# A helical minibinder against an MmcQ/YjbR family protein

The binder covered a patch of strands and neighbouring loops on an MmcQ/YjbR family DNA-binding protein from Actinomycetes, a surface that mixed aromatic, aliphatic and charged side chains. All structures and outcomes here reflect a computer model's view of the interface, and none was measured in a laboratory.

Target sequence: MASPDDVRTVALGLPEVDEKPHFGMPAFRVADKGFASVTKDHRRLFLHLDVADIEAELVHGDCQRLTRGATLIGLDADLMALDAERLQRLLLAAWRHRAPKKVLGRYES

Starting binder: MREQLEEFEQLIREARTAEQRAELERGFAEFLREAAKIAKEPSERRRREKEEDLIWFILLFVIAFFRANQ

Predicted complex (target, then binder):
């Protein structure tokens, strides 16, 4: 099971990431674009993922869609259900989804 | 952003406890402060990008609020 400190450690280890809380929730941005946030009760990880990654993750049956009406806006993952490898994979995927092309070029070289 | 403003106002009206109302009012104040900063951005493209980012975080706040109250 993952903790908020695990989220912080993994996210801040990625290029060009900083942490700025929003609405009292820890939040992480790559080059000023939000990709991850943790709820105040430290139970849920919210991720800004593309639709294919969200649908693939939902197959596990332990995540929820984040939606605005009919529009998919992200994934809600239970931190207690995440091991270290899954946490790292999901944070990297969200970071890749939001990172500018020049930042991706430096990372993927 | 008008939709997010209306949603905040509705949530504040429907708050069941003083603590829930205070949390929503703090969120609303933060939303207004961030929107004011974005309005000062001279680039239309950067302004739209920042607005979309703010909207994403406000939607996360609202969803978290509802799920915490179940």
């Amino acid at each position: 099971m993952a903790s908020p400190d695990d989220v912080r450690t993994v996210a801040l280890g990625l290029p060009e990431v900083d942490e700025k809380p929003h609405f009292g929730m820890p939040a992480f941005r790559v080059a000023d674009k939000g990709f991850a946030s943790v709820t105040k009760d430290h139970r849920r990880l919210f991720l800004h993922l593309d639709v294919a990654d969200i649908e693939a993750e939902l197959v596990h049956g332990d995540c929820q869609r984040l939606t605005r009406g009919a529009t998919l806006i992200g994934l809600d993952a239970d931190l207690m259900a995440l091991d270290a490898e899954r946490l790292q994979r999901l944070l990297l995927a969200a970071w890749r989804h939001r990172a500018p092309k020049k930042v991706l070029g430096r990372y993927e070289s | 952003m008008r939709e997010q403003l209306e949603e905040f106002e509705q949530l504040i009206r429907e708050a069941r406890t003083a603590e829930q109302r205070a949390e929503l009012e703090r969120g609303f104040a933060e939303f207004l402060r961030e929107a004011a900063k974005i309005a000062k951005e001279p680039s239309e493209r950067r302004r739209r990008e920042k607005e979309e980012d703010l909207i994403w975080f406000i939607l996360l706040f609202v969803i978290a609020f509802f799920r915490a109250n179940q």

Helix 2 of the binder lay against the target loop carrying His22 and Phe23, while helix 3 ran from that loop across the strands. Swaps were always made in the binder, and each variant was compared with the current lead, initially the starting design.

## The loop and the adjoining strands

Changing glutamate 30 to aspartate, phenylalanine 57 to lysine and isoleucine 63 to valine was predicted to hinder binding severely. The variant could not be placed reliably on the target. Originally, binder Glu30 had hydrogen-bonded to the backbone of target Phe23, binder Phe57 had rested against target His22, Phe23, Ala27 and Gly34, and binder Ile63 had met target Leu66. Shorter side chains and a charge in a nonpolar contact were all plausible costs.

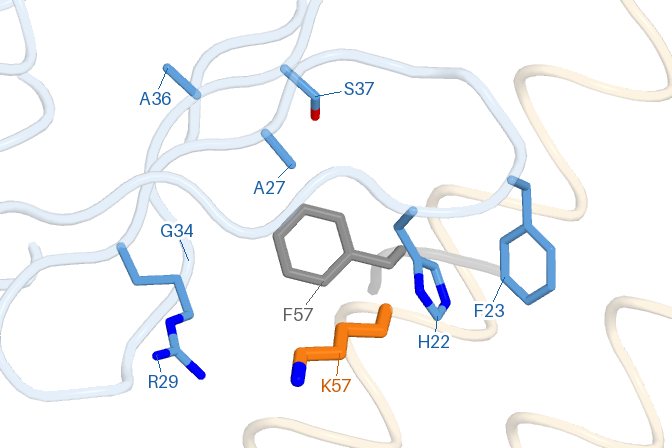
Phenylalanine 57 to lysine near target His22, Phe23, Ala27 and Gly34, with the old side chain gray, the new one orange and target residues blue. Dashes in these pictures mark polar contacts in a single prediction; some don't hold up in repeat predictions, and the text doesn't count them.

After swapping aspartate 53 to histidine, phenylalanine 61 to arginine and arginine 67 to aspartate, the binder was expected to hold on far more loosely than the current lead. No dependable pose emerged. The swaps removed the partners of target Arg29, Phe23 and Asp76, respectively, and their effects could not be separated.

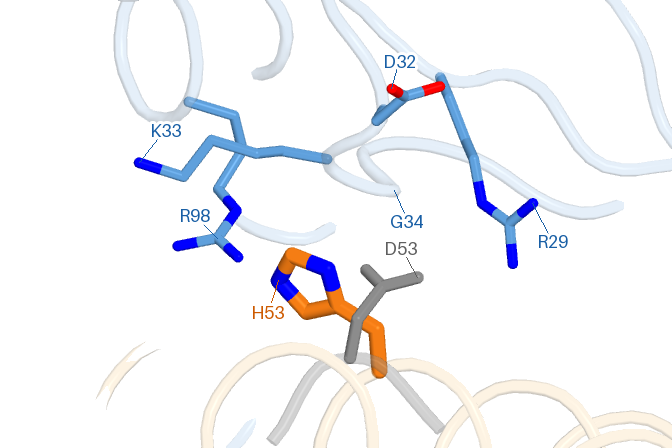
Aspartate 53 to histidine, laid onto the earlier pose near target Arg29, Gly34 and Arg98.

Isoleucine 58 to phenylalanine left the binder sticking about as before in the prediction. Both side chains leaned on target Phe23, suggesting that either hydrophobic shape served.

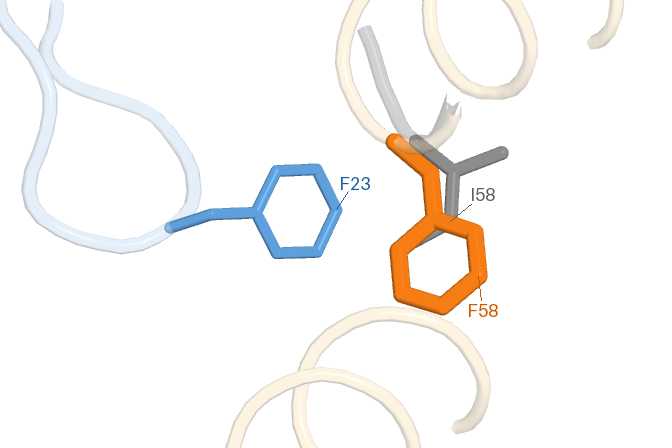
Isoleucine 58 to phenylalanine beside target Phe23.

For the arginine 67 to serine variant, predicted affinity stayed level. Arginine had formed a salt bridge with target Asp76 and a hydrogen bond to the backbone of target Arg65, whereas serine made no lasting contact. Those polar links apparently contributed little.

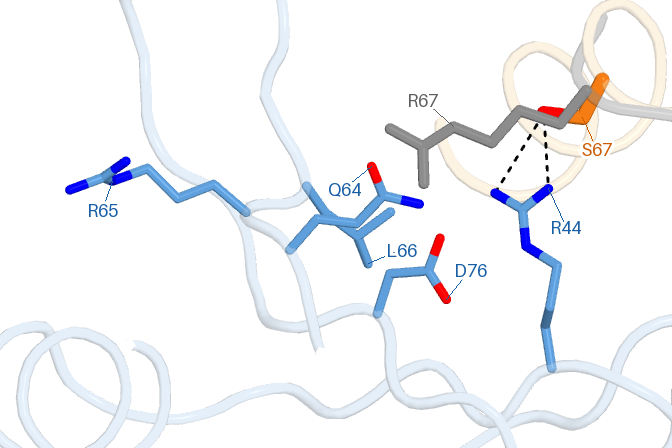
Arginine 67 to serine near target Arg44, Arg65 and Asp76.

## The face around target Phe46

Together, aspartate 53 to glutamate, leucine 54 to methionine, alanine 64 to valine and arginine 67 to glutamine hindered modelled binding. Binder Glu53 kept the hydrogen bond to target Gly34 but paired with target Arg98 instead of Arg29. The binder's Met54 and Val64 retained contact with target Phe23 and Phe46, respectively, while its Gln67 had no steady partner. Binder Trp56 came away from target Gly34, Phe35 and Leu47, a possible source of the decline.

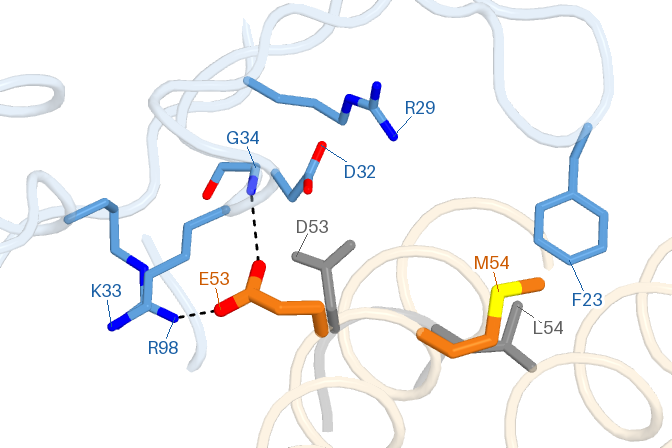
Aspartate 53 to glutamate and leucine 54 to methionine near target Phe23, Lys33, Gly34 and Arg98.

With glycine 27 to arginine, glutamate 30 to valine, leucine 54 to isoleucine and leucine 60 to alanine, the predicted hold was far looser than the current lead's. The binding position was uncertain. Valine could not reproduce the side-chain hydrogen bond to target Phe23, and alanine offered less surface to target Phe46, but neither swap was tested alone.

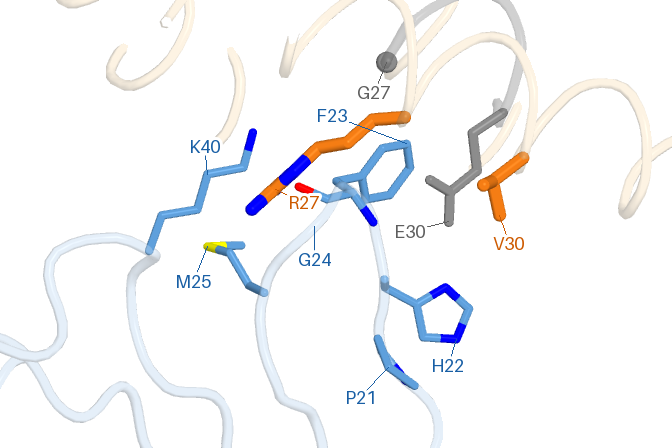
Glutamate 30 to valine and glycine 27 to arginine, laid onto the earlier pose near target His22, Phe23 and Lys40.

Combining glycine 27 to tyrosine, isoleucine 58 to phenylalanine and arginine 67 to methionine left the binder predicted to stick much as before. Where glycine had only grazed target Phe23, tyrosine covered Phe23 and Gly24 and hydrogen-bonded to target Lys40. Binder Phe58 stayed on Phe23, and binder Met67 traded polar links for packing against target Phe46. The added contacts brought no evident net benefit.

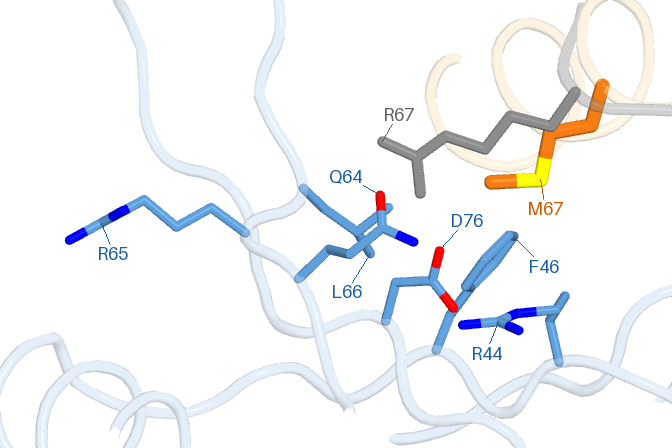
Arginine 67 to methionine near target Arg44, Phe46 and Asp76.

For the leucine 60 to phenylalanine variant, computed affinity fell. Leucine had touched target Phe46, and the ring also reached target His48 and Leu66. However, binder Trp56 lost its packing against target Gly34, Phe35 and Leu47, suggesting that extra bulk one helical turn away had unsettled it.

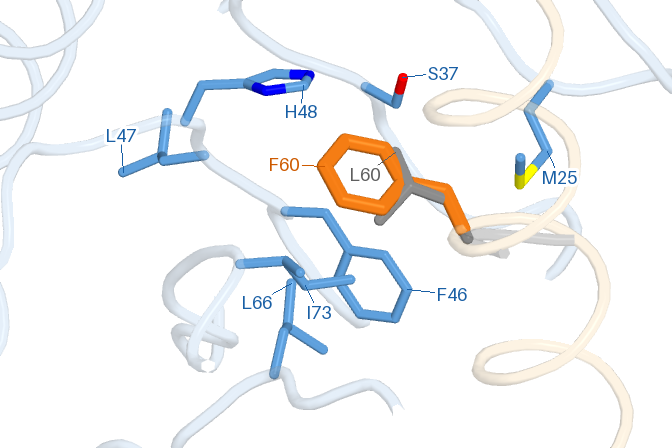
Leucine 60 to phenylalanine among target Phe46, His48 and Leu66.

The set of glycine 27 to methionine, leucine 60 to tyrosine and isoleucine 63 to valine was predicted to hinder binding greatly. No trustworthy arrangement remained to inspect. Crowding near target Phe46 would fit the phenylalanine result, although the other swaps could have contributed.

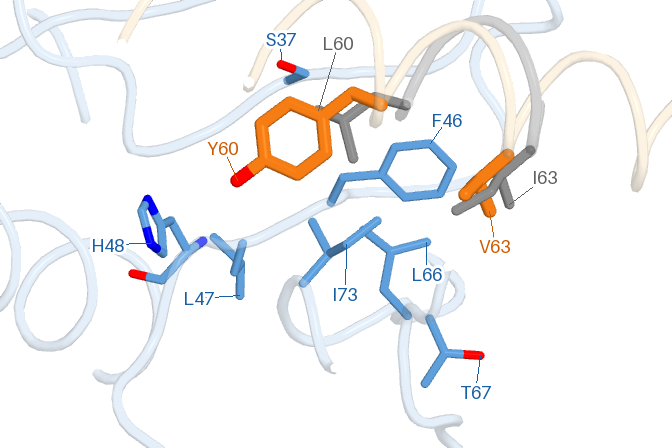
Leucine 60 to tyrosine and isoleucine 63 to valine near target Phe46, His48 and Leu66.

## Along helix 3

After glycine 27 to tyrosine, phenylalanine 57 to histidine and isoleucine 58 to phenylalanine, the binder was modelled as holding more tightly, and this variant became the current lead. Binder Tyr27 covered target Phe23 and Gly24, while binder Phe58 only brushed Phe23. The smaller, more polar His57 of the binder kept target His22 and Phe23 but released Ala27 and Gly34. Salt bridges also formed from binder Glu34 to target Lys20 and from binder Asp53 to target Arg98. The tyrosine and phenylalanine swaps had appeared in a neutral variant, which pointed to histidine without isolating it.

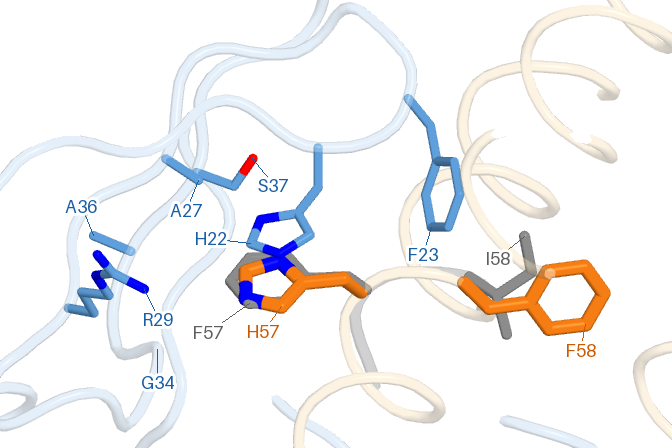
Phenylalanine 57 to histidine and isoleucine 58 to phenylalanine near target His22, Phe23, Ala27 and Gly34.

Aspartate 53 to glutamine made the binder stick far less tightly in the model. Aspartate had bonded to the target's Gly34 backbone and paired with its Arg98, whereas glutamine merely skimmed them. A short, negatively charged side chain seemed to suit this site, consistent with the earlier histidine and glutamate variants.

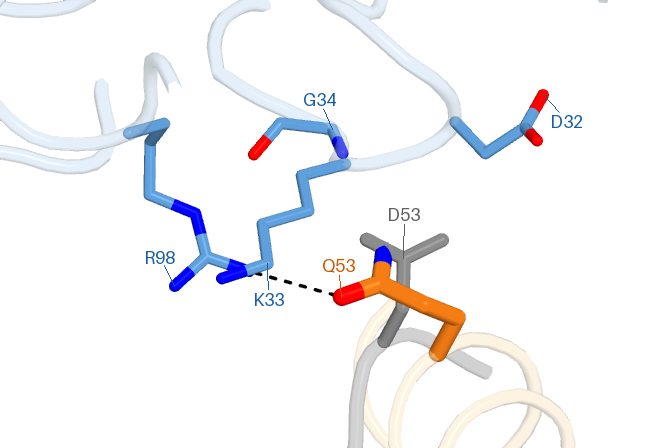
Aspartate 53 to glutamine near target Asp32, Lys33, Gly34 and Arg98.

For the leucine 59 to aspartate variant, predicted affinity rose, making it the current lead. Aspartate preserved leucine's contacts with target Arg68 and Ile73 and added a salt bridge to Arg68. The binder's Val62 and Ile63 also closed against that arginine. A complementary charge probably suited this neighbour better than a purely nonpolar side chain.

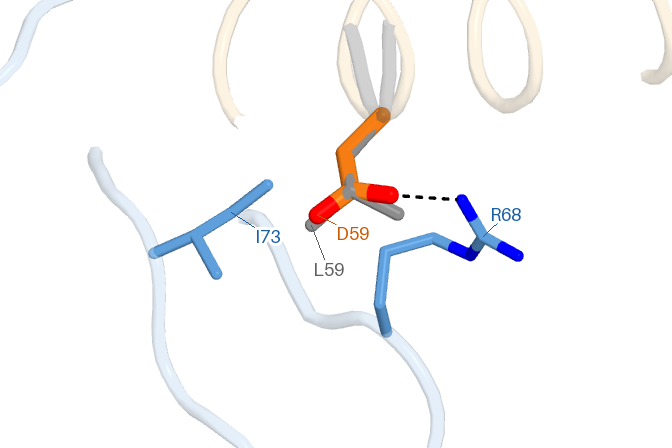
Leucine 59 to aspartate beside target Arg68 and Ile73.

Changing phenylalanine 28 to lysine, glutamate 44 to alanine, phenylalanine 61 to tyrosine and arginine 67 to methionine helped modelled binding, and all were carried forward. Binder positions 28 and 44 had no steady target contact before or after, and binder Tyr61 kept the ring contact with target Phe23. Binder Arg67 had paired with target Asp76 but sat near the like-charged target Arg44, against which methionine now packed. Relief of repulsion was plausible, although earlier removals of this arginine had brought no gain and the swaps could only be credited jointly.

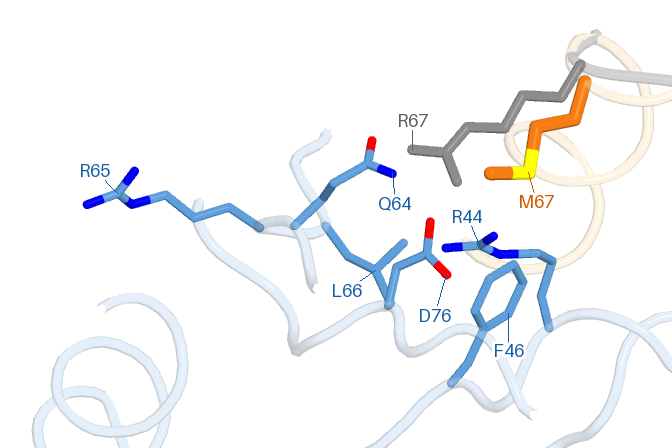
Arginine 67 to methionine beside target Arg44, Phe46 and Asp76.

## Contacts around target His22 and Phe23

After phenylalanine 31 to tryptophan, the binder was expected to hold about as tightly as the current lead. Either ring rested on target Phe23, and binder Phe8 joined that contact without evident benefit.

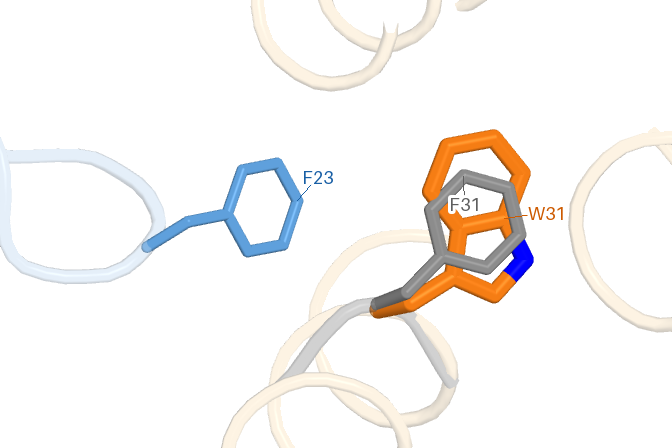
Phenylalanine 31 to tryptophan against target Phe23.

Histidine 57 to proline, leucine 60 to valine and methionine 67 to alanine made the binder stick much less tightly in the prediction. Proline still touched target His22 and Phe23, valine met target Met25 as well as Phe46, and alanine lost target Arg44. Binder Asp53 gained a salt bridge to target Lys33 but lost its hydrogen bond to Gly34. Proline, which lacks a backbone amide hydrogen, may have distorted the helix.

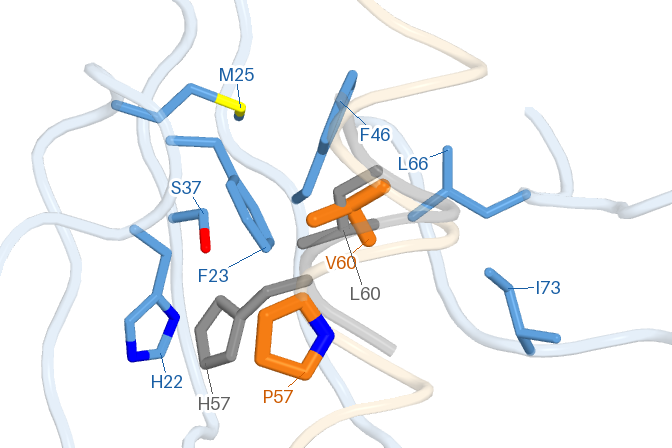
Leucine 60 to valine and histidine 57 to proline near target His22, Phe23, Met25 and Phe46.

For the glutamate 30 to phenylalanine variant, computed affinity dropped. The ring lay against target His22 and Phe23 but could not replace the hydrogen bond to the Phe23 backbone. Binder Phe31 also left Phe23, and binder Glu23 lost its salt bridge to target Lys40. Glutamate may have helped align helix 2 with the loop.

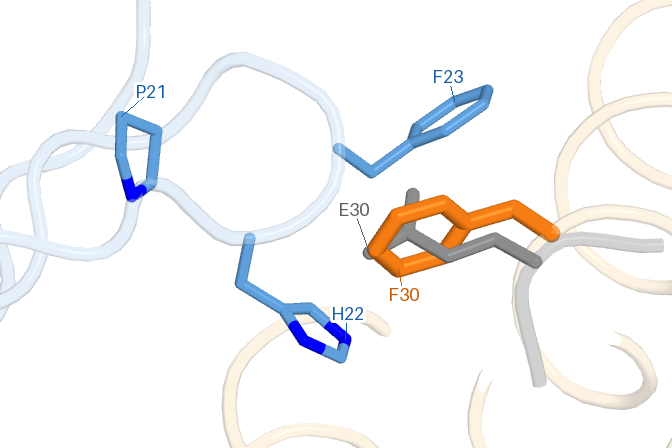
Glutamate 30 to phenylalanine near target Pro21, His22 and Phe23.

Swapping glutamate 7 to tryptophan, glutamate 23 to tryptophan, tyrosine 27 to histidine and histidine 57 to tryptophan was predicted to hinder binding markedly. The glutamates' salt bridges to target Arg68 and Lys40 disappeared, although binder Trp7 still touched Arg68. Binder His27 kept target Phe23 but not Gly24, and binder Trp57 left Phe23 for Ala27, Gly34 and Ser37 while retaining His22. Binder Glu30 lost its hydrogen bond as well, suggesting a disturbed fit around the loop.

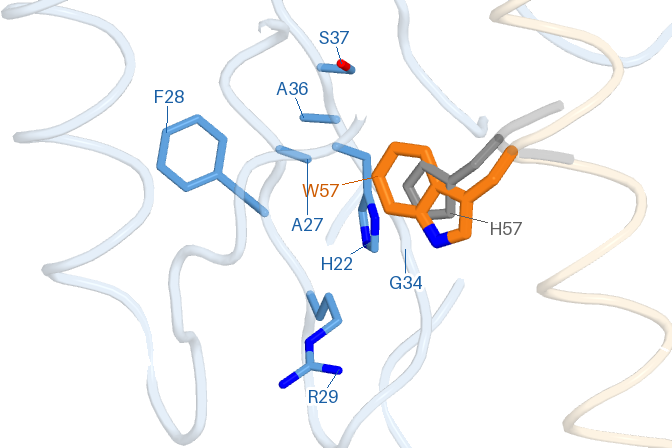
Histidine 57 to tryptophan near target His22, Ala27, Gly34 and Ser37.

## The interface as a whole

The best design overall carried Tyr27, Lys28, Ala44, His57, Phe58, Asp59, Tyr61 and Met67. It was predicted to bind far better than the starting design, with a confidently modelled interface.

Final binder: MREQLEEFEQLIREARTAEQRAELERYKAEFLREAAKIAKEPSARRRREKEEDLIWHFDLYVIAFFMANQ

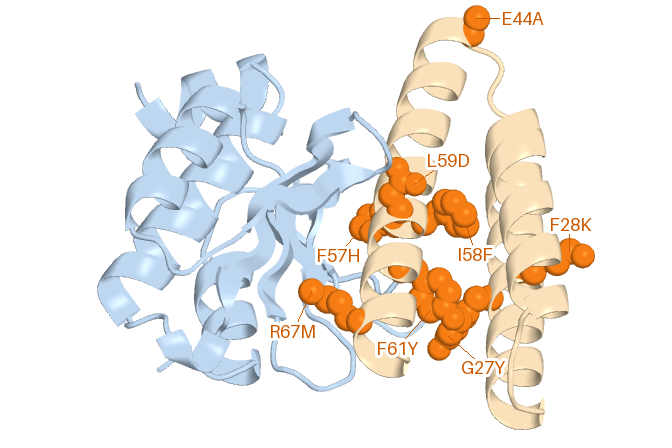
The final complex, with the target pale blue, the binder pale orange and side chains differing from the start as orange spheres.

The predictions favored surrounding target Phe23 with rings and nonpolar side chains, supplied by binder Tyr27, Phe31, Leu54, His57 and Tyr61, while keeping binder Glu30 for its hydrogen bond to the target backbone. On helix 3, they favored aspartate at position 53 for target Gly34 and Arg98, aspartate at 59 for target Arg68, and a medium-sized leucine at 60 for target Phe46. Binder Trp56, never swapped, lay against target Gly34, Phe35, His48 and Ile73. Positions 31, 58 and 67 tolerated some change.

The clearest things to avoid were a neutral amide at binder position 53 and an aromatic ring at 30 or 60. Lysine, proline and tryptophan at 57 were also suspect, though seen only alongside other swaps. Added bulk and extra contacts did not by themselves improve predicted binding.